The starting design is a nanobody that rests its CDR3 loop against an MPN domain-containing protein from Sphingobium.

Target: MPFQANCELGAVDLYDAQGLLIERITLIGDHHSLAIDLAHLVPRLLACPCRTVILHHSHPSGRAEPSEADIAATRAVAGLLRLFGMQLHDHVIVGAQARFSFRGEGLI

Starting nanobody: QVQLVESGGGLVQAGGSLRLSCAASGNIANIPLVGWYRQTPGSQRELVATIRPGITGFAGNTNYVDSVKGRFTISGDNAKNTVYLQMSSLKPEDTAVYYCNLSRSIFPENTEYSYWGQGTQVTVSS

Structure prediction before any mutation:
């Protein structure tokens, strides 16, 4: 039986300066990580009039709480986006019964 | 393209409760920001509460103006294309016309990308 419970699922929502959605990039895979996803995403960010990004991802455990690694990676993404004149508006973690907002909890 | 119909307003005594509903005629799953605003005559429309709808529901991503925290709850039901404002412990100063707002922009200040309802009157008597 395939192990679907170990997959991290995610999306990157790209918004223009007016806050309107340009594109949602859906991310699926066993090797999904924030750093790997950014390496695939930077050319897309540079090719569009993107100013604002929202990250979404799920934990394999179904818990919505961020790990220490999630926090560190989120702050690194926020820093990288700022270098390109963009901002990370939020990172939302979706669990089985709840969601966690980094912006809403003051972590970014 | 999206039409909004508010309901649930009316006259209520101070300390009472009302539940406002906002039914949308179109799909709201892609709407990044939903809110309730209120307005008294002669004043600008005031933000009351916002919520960001999601594929898995509406949990945990709400904001409220300080004057209603702990008394009002915004929620939604994507399957019914409906947003709610549960109002409890109502005060005379909550008297206003309440408007539902669906925003295509993640920034609430960009009201030009919004759909507005016609409003529903809430009157709180002392």
């Amino acid at each position: 039986m395939p192990f679907q419970a170990n997959c991290e699922l995610g999306a990157v929502d790209l918004y223009d300066a007016q806050g309107l959605l340009i594109e949602r990039i859906t991310l699926i895979g066993d090797h999904h990580s924030l750093a790997i996803d950014l390496a695939h995403l930077v050319p897309r960010l540079l090719a569009c009039p993107c100013r604002t990004v929202i990250l979404h991802h799920s934990h394999p455990s179904g818990r919505a709480e961020p790990s220490e690694a999630d926090i560190a990676a989120t702050r690194a993404v926020a820093g990288l986006l700022r270098l390109f004149g963009m901002q990370l508006h939020d990172h939302v973690i979706v669990g089985a019964q709840a969601r966690f907002s980094f912006r809403g909890e003051g972590l970014i | 393209q999206v039409q909004l119909v508010e309901s649930g307003g009316g006259l209520v005594q101070a300390g009472g409760s009302l539940r406002l509903s906002c039914a949308a005629s179109g799909n709201i799953a892609n709407i990044p920001l939903v809110g309730w605003y209120r307005q008294t005559p002669g004043s600008q429309r005031e933000l009351v509460a916002t919520i960001r709808p999601g594929i898995t529901g509406f949990a945990g991503n709400t904001n409220y103006v300080d004057s209603v925290k702990g008394r009002f709850t915004i929620s939604g039901d994507n399957a019914k294309n409906t947003v709610y404002l549960q109002m409890s412990s109502l005060k005379p100063e909550d008297t206003a016309v309440y408007y539902c707002n669906l925003s295509r922009s993640i920034f609430p200040e960009n009201t030009e990308y919004s759909y507005w309802g016609q409003g529903t009157q809430v009157t709180v008597s002392s």

Numbering runs sequentially along each chain. The nanobody's S105, I106, F107, N110 and Y113 gather around the target's Q18–L20 loop, with I106 also reaching the neighboring strands. The structures and binding effects described here, however believable, are computed rather than measured.

## Step 1: positions 106 and 110

Problem: The nanobody's I106 packs against target Y15, G19, T52, I54 and H89, while N110 hydrogen-bonds to Q18's backbone. What do I106→V and N110→Q do?

Solution: The pair is predicted to diminish binding. Valine keeps only Y15 and G19, and glutamine merely grazes Q18. One is probably too short, the other too long.

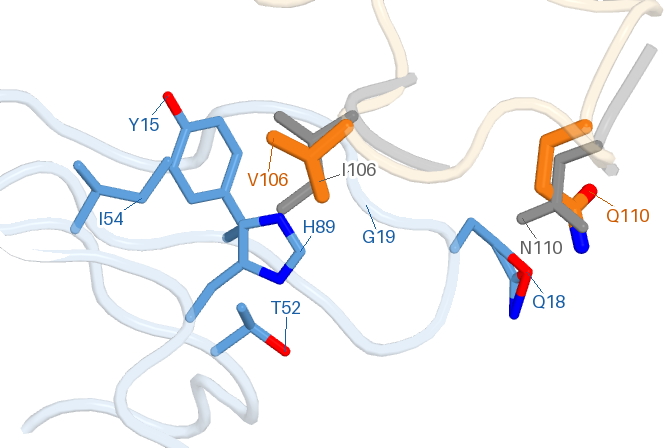
I106→V and N110→Q near target Y15, Q18 and T52, with old side chains gray, new ones orange and target residues blue. Throughout, dashed lines are the polar contacts of just the one model drawn; the description keeps to bonds found in a majority of the models.

## Step 2: positions 105 and 113

Problem: S105 hydrogen-bonds to the backbone of target Q18, and Y113 lies against Q18 and L20. How do S105→H and Y113→I fare?

Solution: This variant is far less likely to bind, by the model, and has no reliable placement. Losing serine's hydroxyl or tyrosine's ring could be responsible.

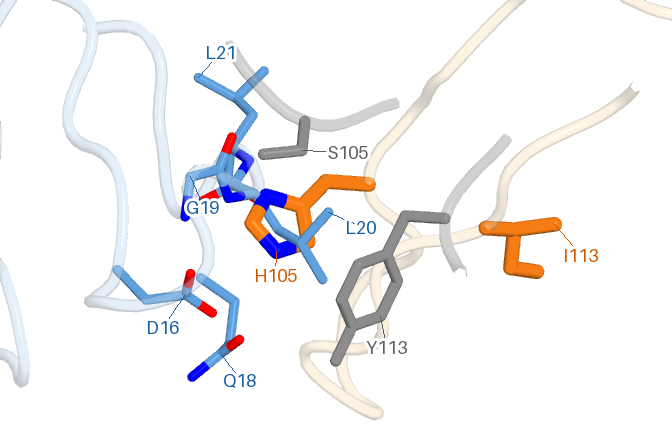
S105→H and Y113→I, overlaid on the earlier pose near target Q18 and L20.

## Step 3: positions 56 and 105

Problem: T56, in CDR2, brushes target V94 and R99. What if T56→P accompanies S105→G, at the serine bonded to Q18?

Solution: The edits are expected to hurt badly, and the docking becomes uncertain. Proline restricts a backbone and glycine loosens it, so either loop may lose its shape.

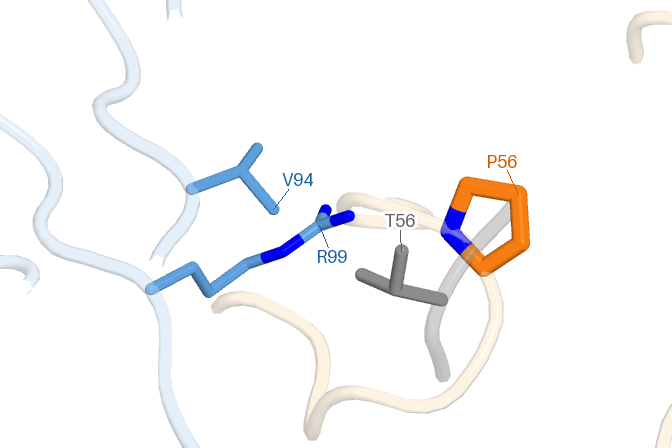
T56→P, overlaid on the earlier pose beside target V94 and R99.

## Step 4: positions 54 and 106

Problem: The nanobody's G54 skims target R99, and I106 sits between Y15 and H89. What about G54→S with I106→L?

Solution: Predicted binding is about the same, so neither is kept. Serine only grazes target H56 and V94. Leucine retains isoleucine's contacts, suggesting that a similarly sized hydrophobic group serves here.

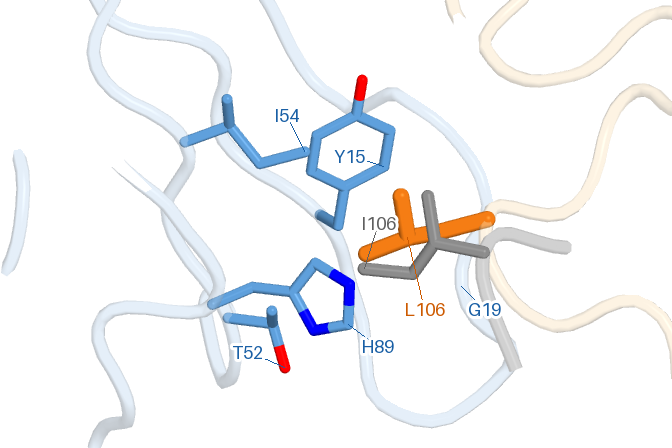
I106→L among target Y15, G19, T52, I54 and H89.

## Step 5: positions 54 and 107

Problem: G54 offers target R99 no side chain, while F107 packs against Q18, G19 and T52. What follows from G54→I and F107→Y?

Solution: Together they are predicted to stabilize the complex, giving the best design so far. Isoleucine settles onto target V92, V94 and R99, probably covering exposed hydrophobic surface. Tyrosine keeps the ring contacts with Q18 and G19 and hydrogen-bonds to T52. Either could account for the gain.

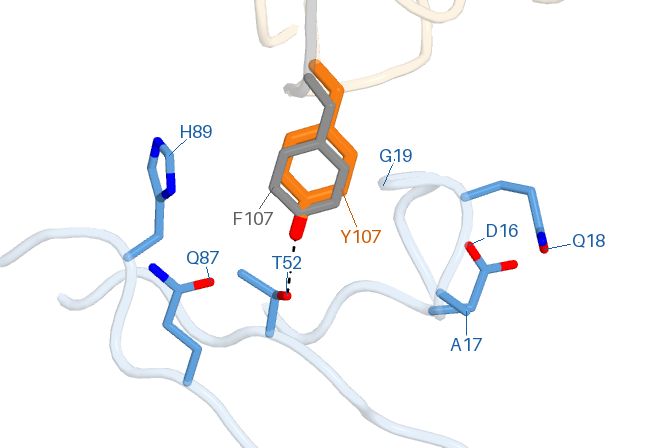
F107→Y beside target Q18, G19 and T52.

## Step 6: positions 110 and 113

Problem: N110 bonds to target Q18's backbone, and Y113 covers Q18 and L20. Can they trade polar and aromatic character through N110→F and Y113→N?

Solution: By the model, the result is less likely to bind. Phenylalanine touches Q18 but cannot supply the side-chain hydrogen bond, and asparagine reaches only L20. The two roles do not appear interchangeable.

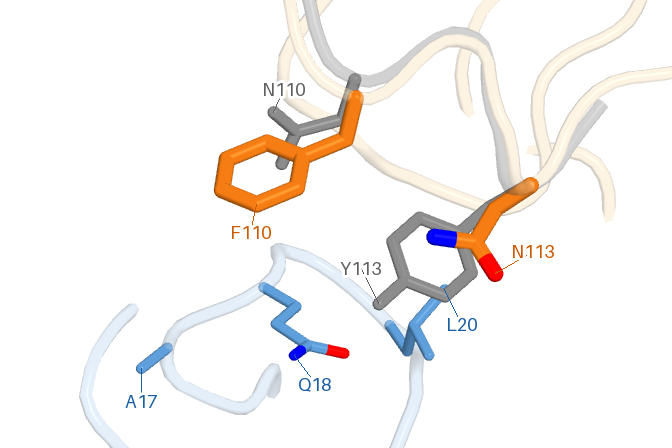
N110→F and Y113→N near target Q18 and L20.

## Step 7: positions 30 and 106

Problem: N30, in CDR1, now touches target L21 and hydrogen-bonds to R24, while I106 contacts Y15, G19, T52 and H89. What do N30→R and I106→V change?

Solution: Predicted binding diminishes. Arginine keeps L21 but loses the bond to R24, a fellow positive residue. Valine again falls short of T52 and H89.

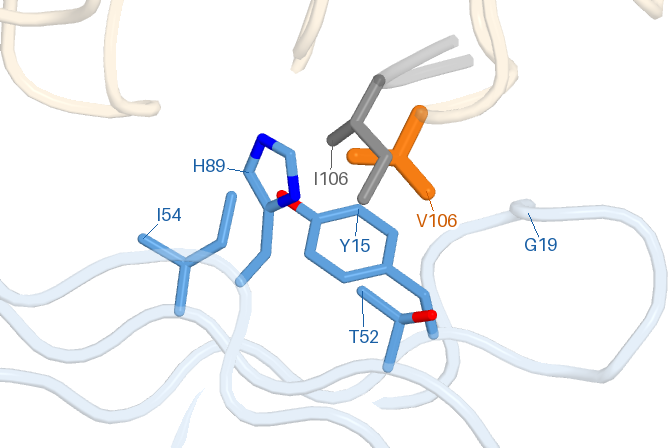
I106→V with target Y15, G19, T52 and H89.

## Step 8: positions 107 and 113

Problem: Y107 and Y113 both lean on target Q18, and Y107 bonds to T52. How does the interface take Y107→R and Y113→K?

Solution: The pair is predicted to destabilize the complex severely, leaving no trustworthy structure. Flexible, charged chains may be poor substitutes for flat rings against this loop.

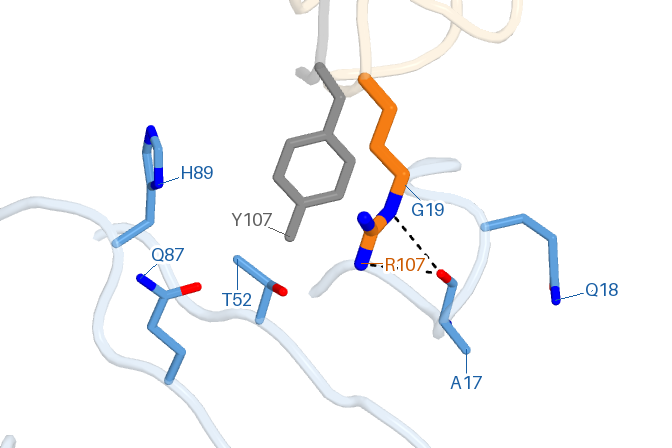
Y107→R near target Q18, G19 and T52.

## Step 9: positions 54 and 106

Problem: The nanobody's I54 covers target V92, V94 and R99, and I106 reaches T52 and H89. What happens with I54→G and I106→V?

Solution: These edits are expected to hurt. Glycine gives up its predecessor's packing, and valine misses T52 and H89, though it touches target I54. Less hydrophobic surface is probably buried overall.

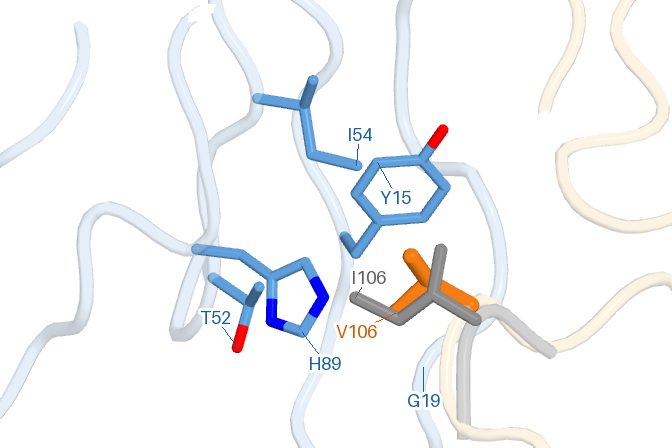
I106→V amid target Y15, T52, I54 and H89.

## Step 10: positions 54 and 104

Problem: The nanobody's I54 rests on target V92, V94 and R99, while R104 lightly touches G19, L20 and L21. What comes of I54→R and R104→I?

Solution: Binding is predicted to fall sharply, with no dependable pose. Arginine at 54 would bring positive charge to two valines and another arginine, although R104 might also be supporting CDR3.

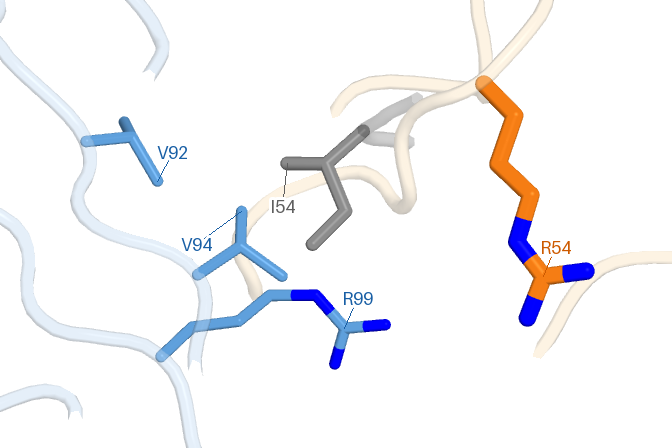
I54→R beside target V92, V94 and R99.

## Step 11: positions 52 and 54

Problem: The nanobody's R52 grazes target H89, and its I54 lies on V92, V94 and R99. What is the effect of R52→N with I54→T?

Solution: The model sees little difference, and the best design so far stands. Asparagine makes no lasting contact. Threonine packs against target H56, V92 and V94, so a smaller branched residue seems adequate.

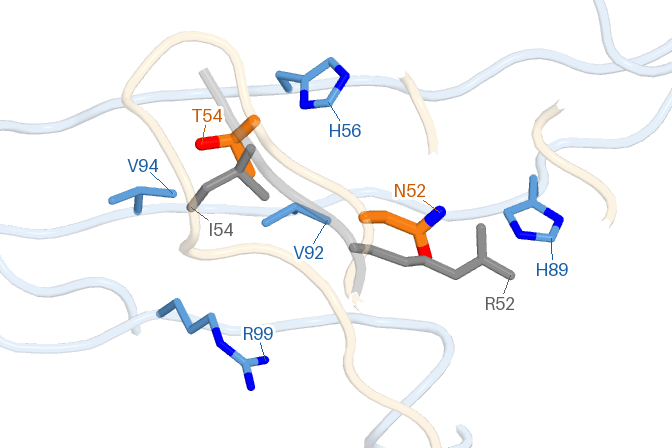
R52→N and I54→T near target H56, H89, V92 and V94.

## Step 12: positions 106 and 113

Problem: I106 contacts target Y15, G19, T52 and H89, and Y113 meets Q18 and L20. How do I106→T and Y113→W compare?

Solution: They are expected to hurt greatly, and the model cannot place the nanobody with confidence. Threonine is as short as valine and more polar, while tryptophan may be too bulky.

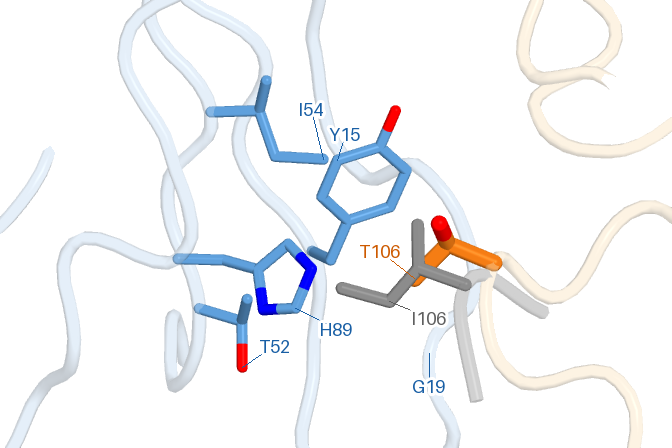
I106→T among target Y15, G19, T52 and H89.

## Step 13: positions 52 and 53

Problem: The nanobody's R52 hardly reaches target H89, and P53 has no consistent contact. What do R52→L and P53→L bring?

Solution: They are predicted to boost binding and join the best design so far. L52 packs against target I54, while L53 just brushes R24. The backbones of nanobody A59 and G60 bond to R99, and N61 meets S101, though N30's bond to R24 and T56's to R99 disappear. Added hydrophobic contact, or a loop freed from proline, may let CDR2 resettle.

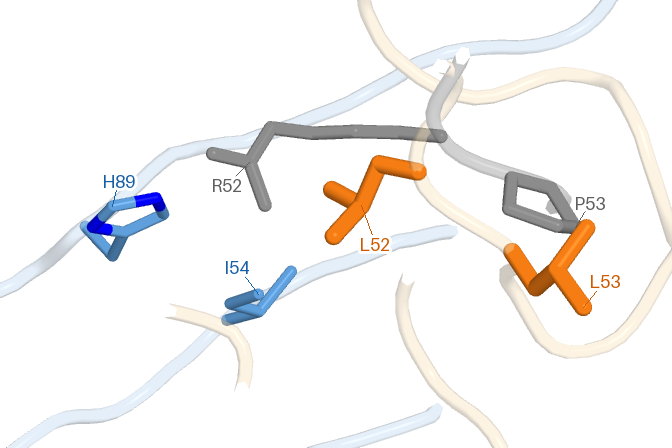
R52→L and P53→L with target I54 and H89.

## Step 14: positions 56 and 106

Problem: T56 skims target S58 and V94, and I106 still spans Y15, G19, T52 and H89. Do T56→R and I106→L make a difference?

Solution: Predicted binding scarcely moves, and neither is carried forward. Arginine packs against S58 and V94 without evident benefit. Leucine again reaches T52 and H89, consistent with length mattering more than branching.

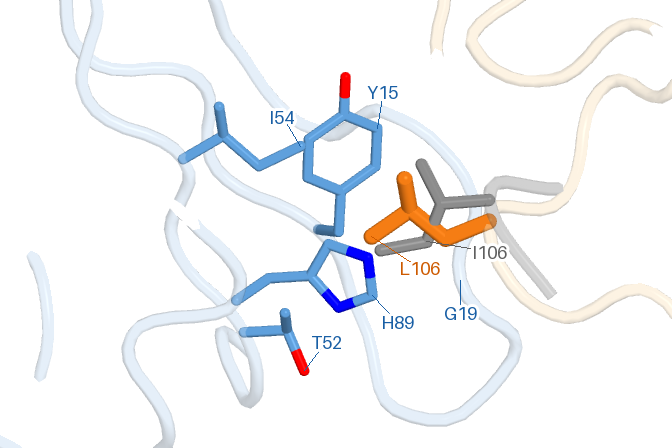
I106→L beside target Y15, T52, I54 and H89.

## Step 15: positions 53 and 105

Problem: L53 lightly touches target R24, while S105 bonds to Q18's backbone and nestles against G19. What about L53→Y and S105→R?

Solution: The variant is much less likely to bind, by the model, and its position is unresolved. Arginine may fit poorly where serine sits so close to the target's backbone, but tyrosine could share the blame.

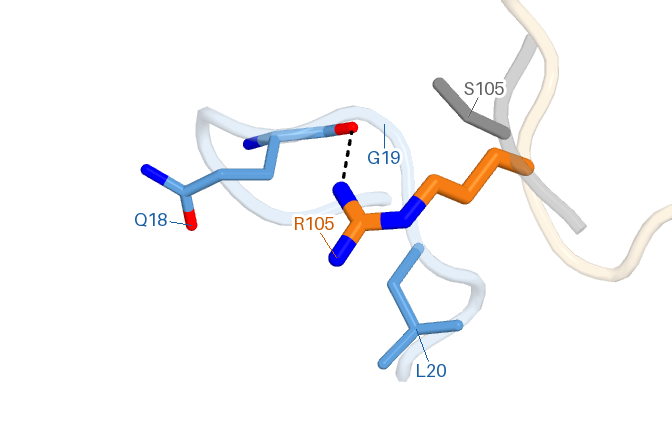
S105→R near target Q18, G19 and L20.

## Step 16: positions 55 and 105

Problem: I55 packs against target A11, R24 and H56, with a backbone bond to H56, and S105 bonds to Q18. Where do I55→G and S105→K lead?

Solution: The combination is predicted to destabilize the complex. Glycine keeps only glancing contacts. Lysine lies along Q18, G19 and L20, but the hydrogen bonds to Q18 from both 105 and N110 vanish, probably weakening CDR3's hold.

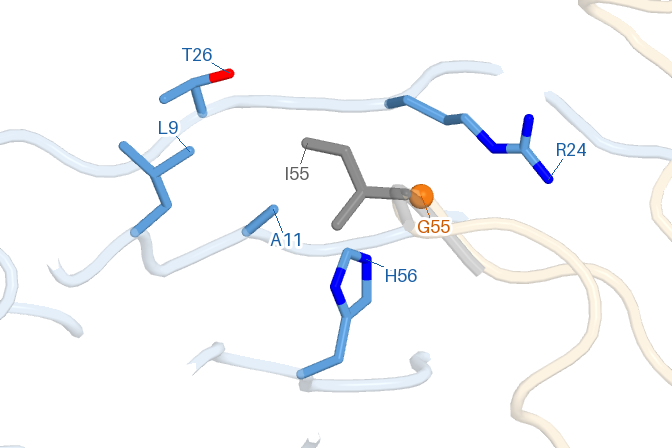
I55→G near target A11, R24 and H56.

## Step 17: positions 55 and 56

Problem: I55 rests on target A11, R24 and H56, while the nanobody's T56 grazes S58 and V94. What results from I55→R and T56→G?

Solution: The pair is expected to help and is kept. R55 hydrogen-bonds to target H56 and the backbones of L9 and H56, and packs against H56, H57 and V94. The backbones of nanobody I54 and R55 take over the R99 bonds from A59 and G60. G56 has no steady contact, but its flexibility may let arginine reach these polar partners.

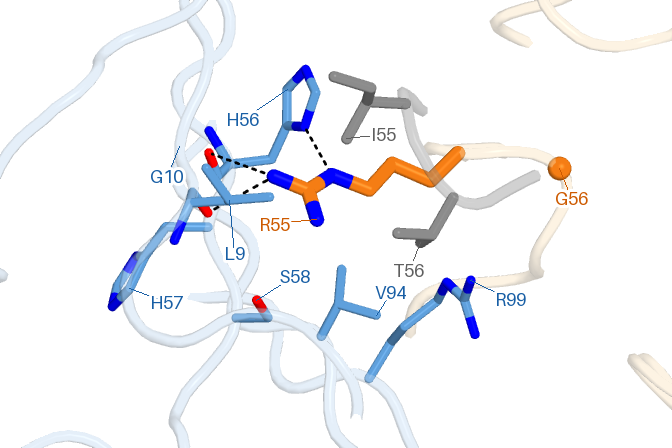
I55→R and T56→G near target L9, H56, H57, V94 and R99.

## What the target wants

The best design overall carries R52→L, P53→L, G54→I, I55→R, T56→G and F107→Y. It is far more likely to bind than the start, by the model, although its interface is predicted with only moderate confidence.

Final nanobody: QVQLVESGGGLVQAGGSLRLSCAASGNIANIPLVGWYRQTPGSQRELVATILLIRGGFAGNTNYVDSVKGRFTISGDNAKNTVYLQMSSLKPEDTAVYYCNLSRSIYPENTEYSYWGQGTQVTVSS

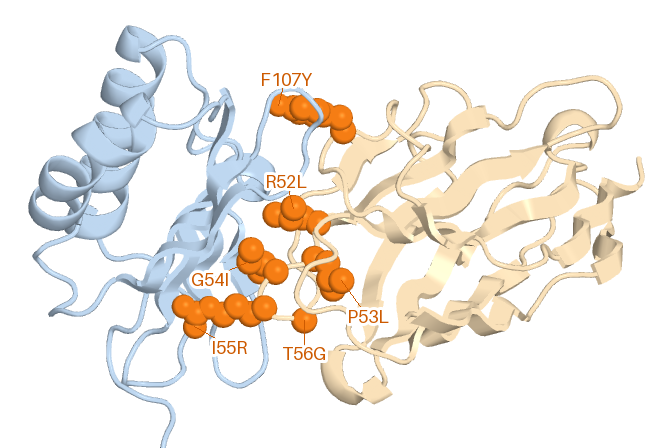
The final complex, with the target pale blue, the nanobody pale orange and changed side chains as orange spheres.

The predictions favor a grip in two places. At the target's Q18–L20 loop, CDR3 does best with compact hydrogen-bonding residues at 105 and 110, isoleucine or leucine at 106, an aromatic ring at 107 and tyrosine at 113. The backbone of 106 also bonds to target G19.

On the target's strands, they favor leucine at nanobody position 52, which ends up against target D90, and isoleucine or threonine at 54, beside V92. Arginine at 55, paired with glycine at 56, reaches the polar groups of target L9 and H56.

The predictions disfavor shortening 106, replacing S105, N110 or Y113, and putting arginine at 54 or 107. Because every step pairs two edits, these preferences remain inferences, firmest where a pattern recurs.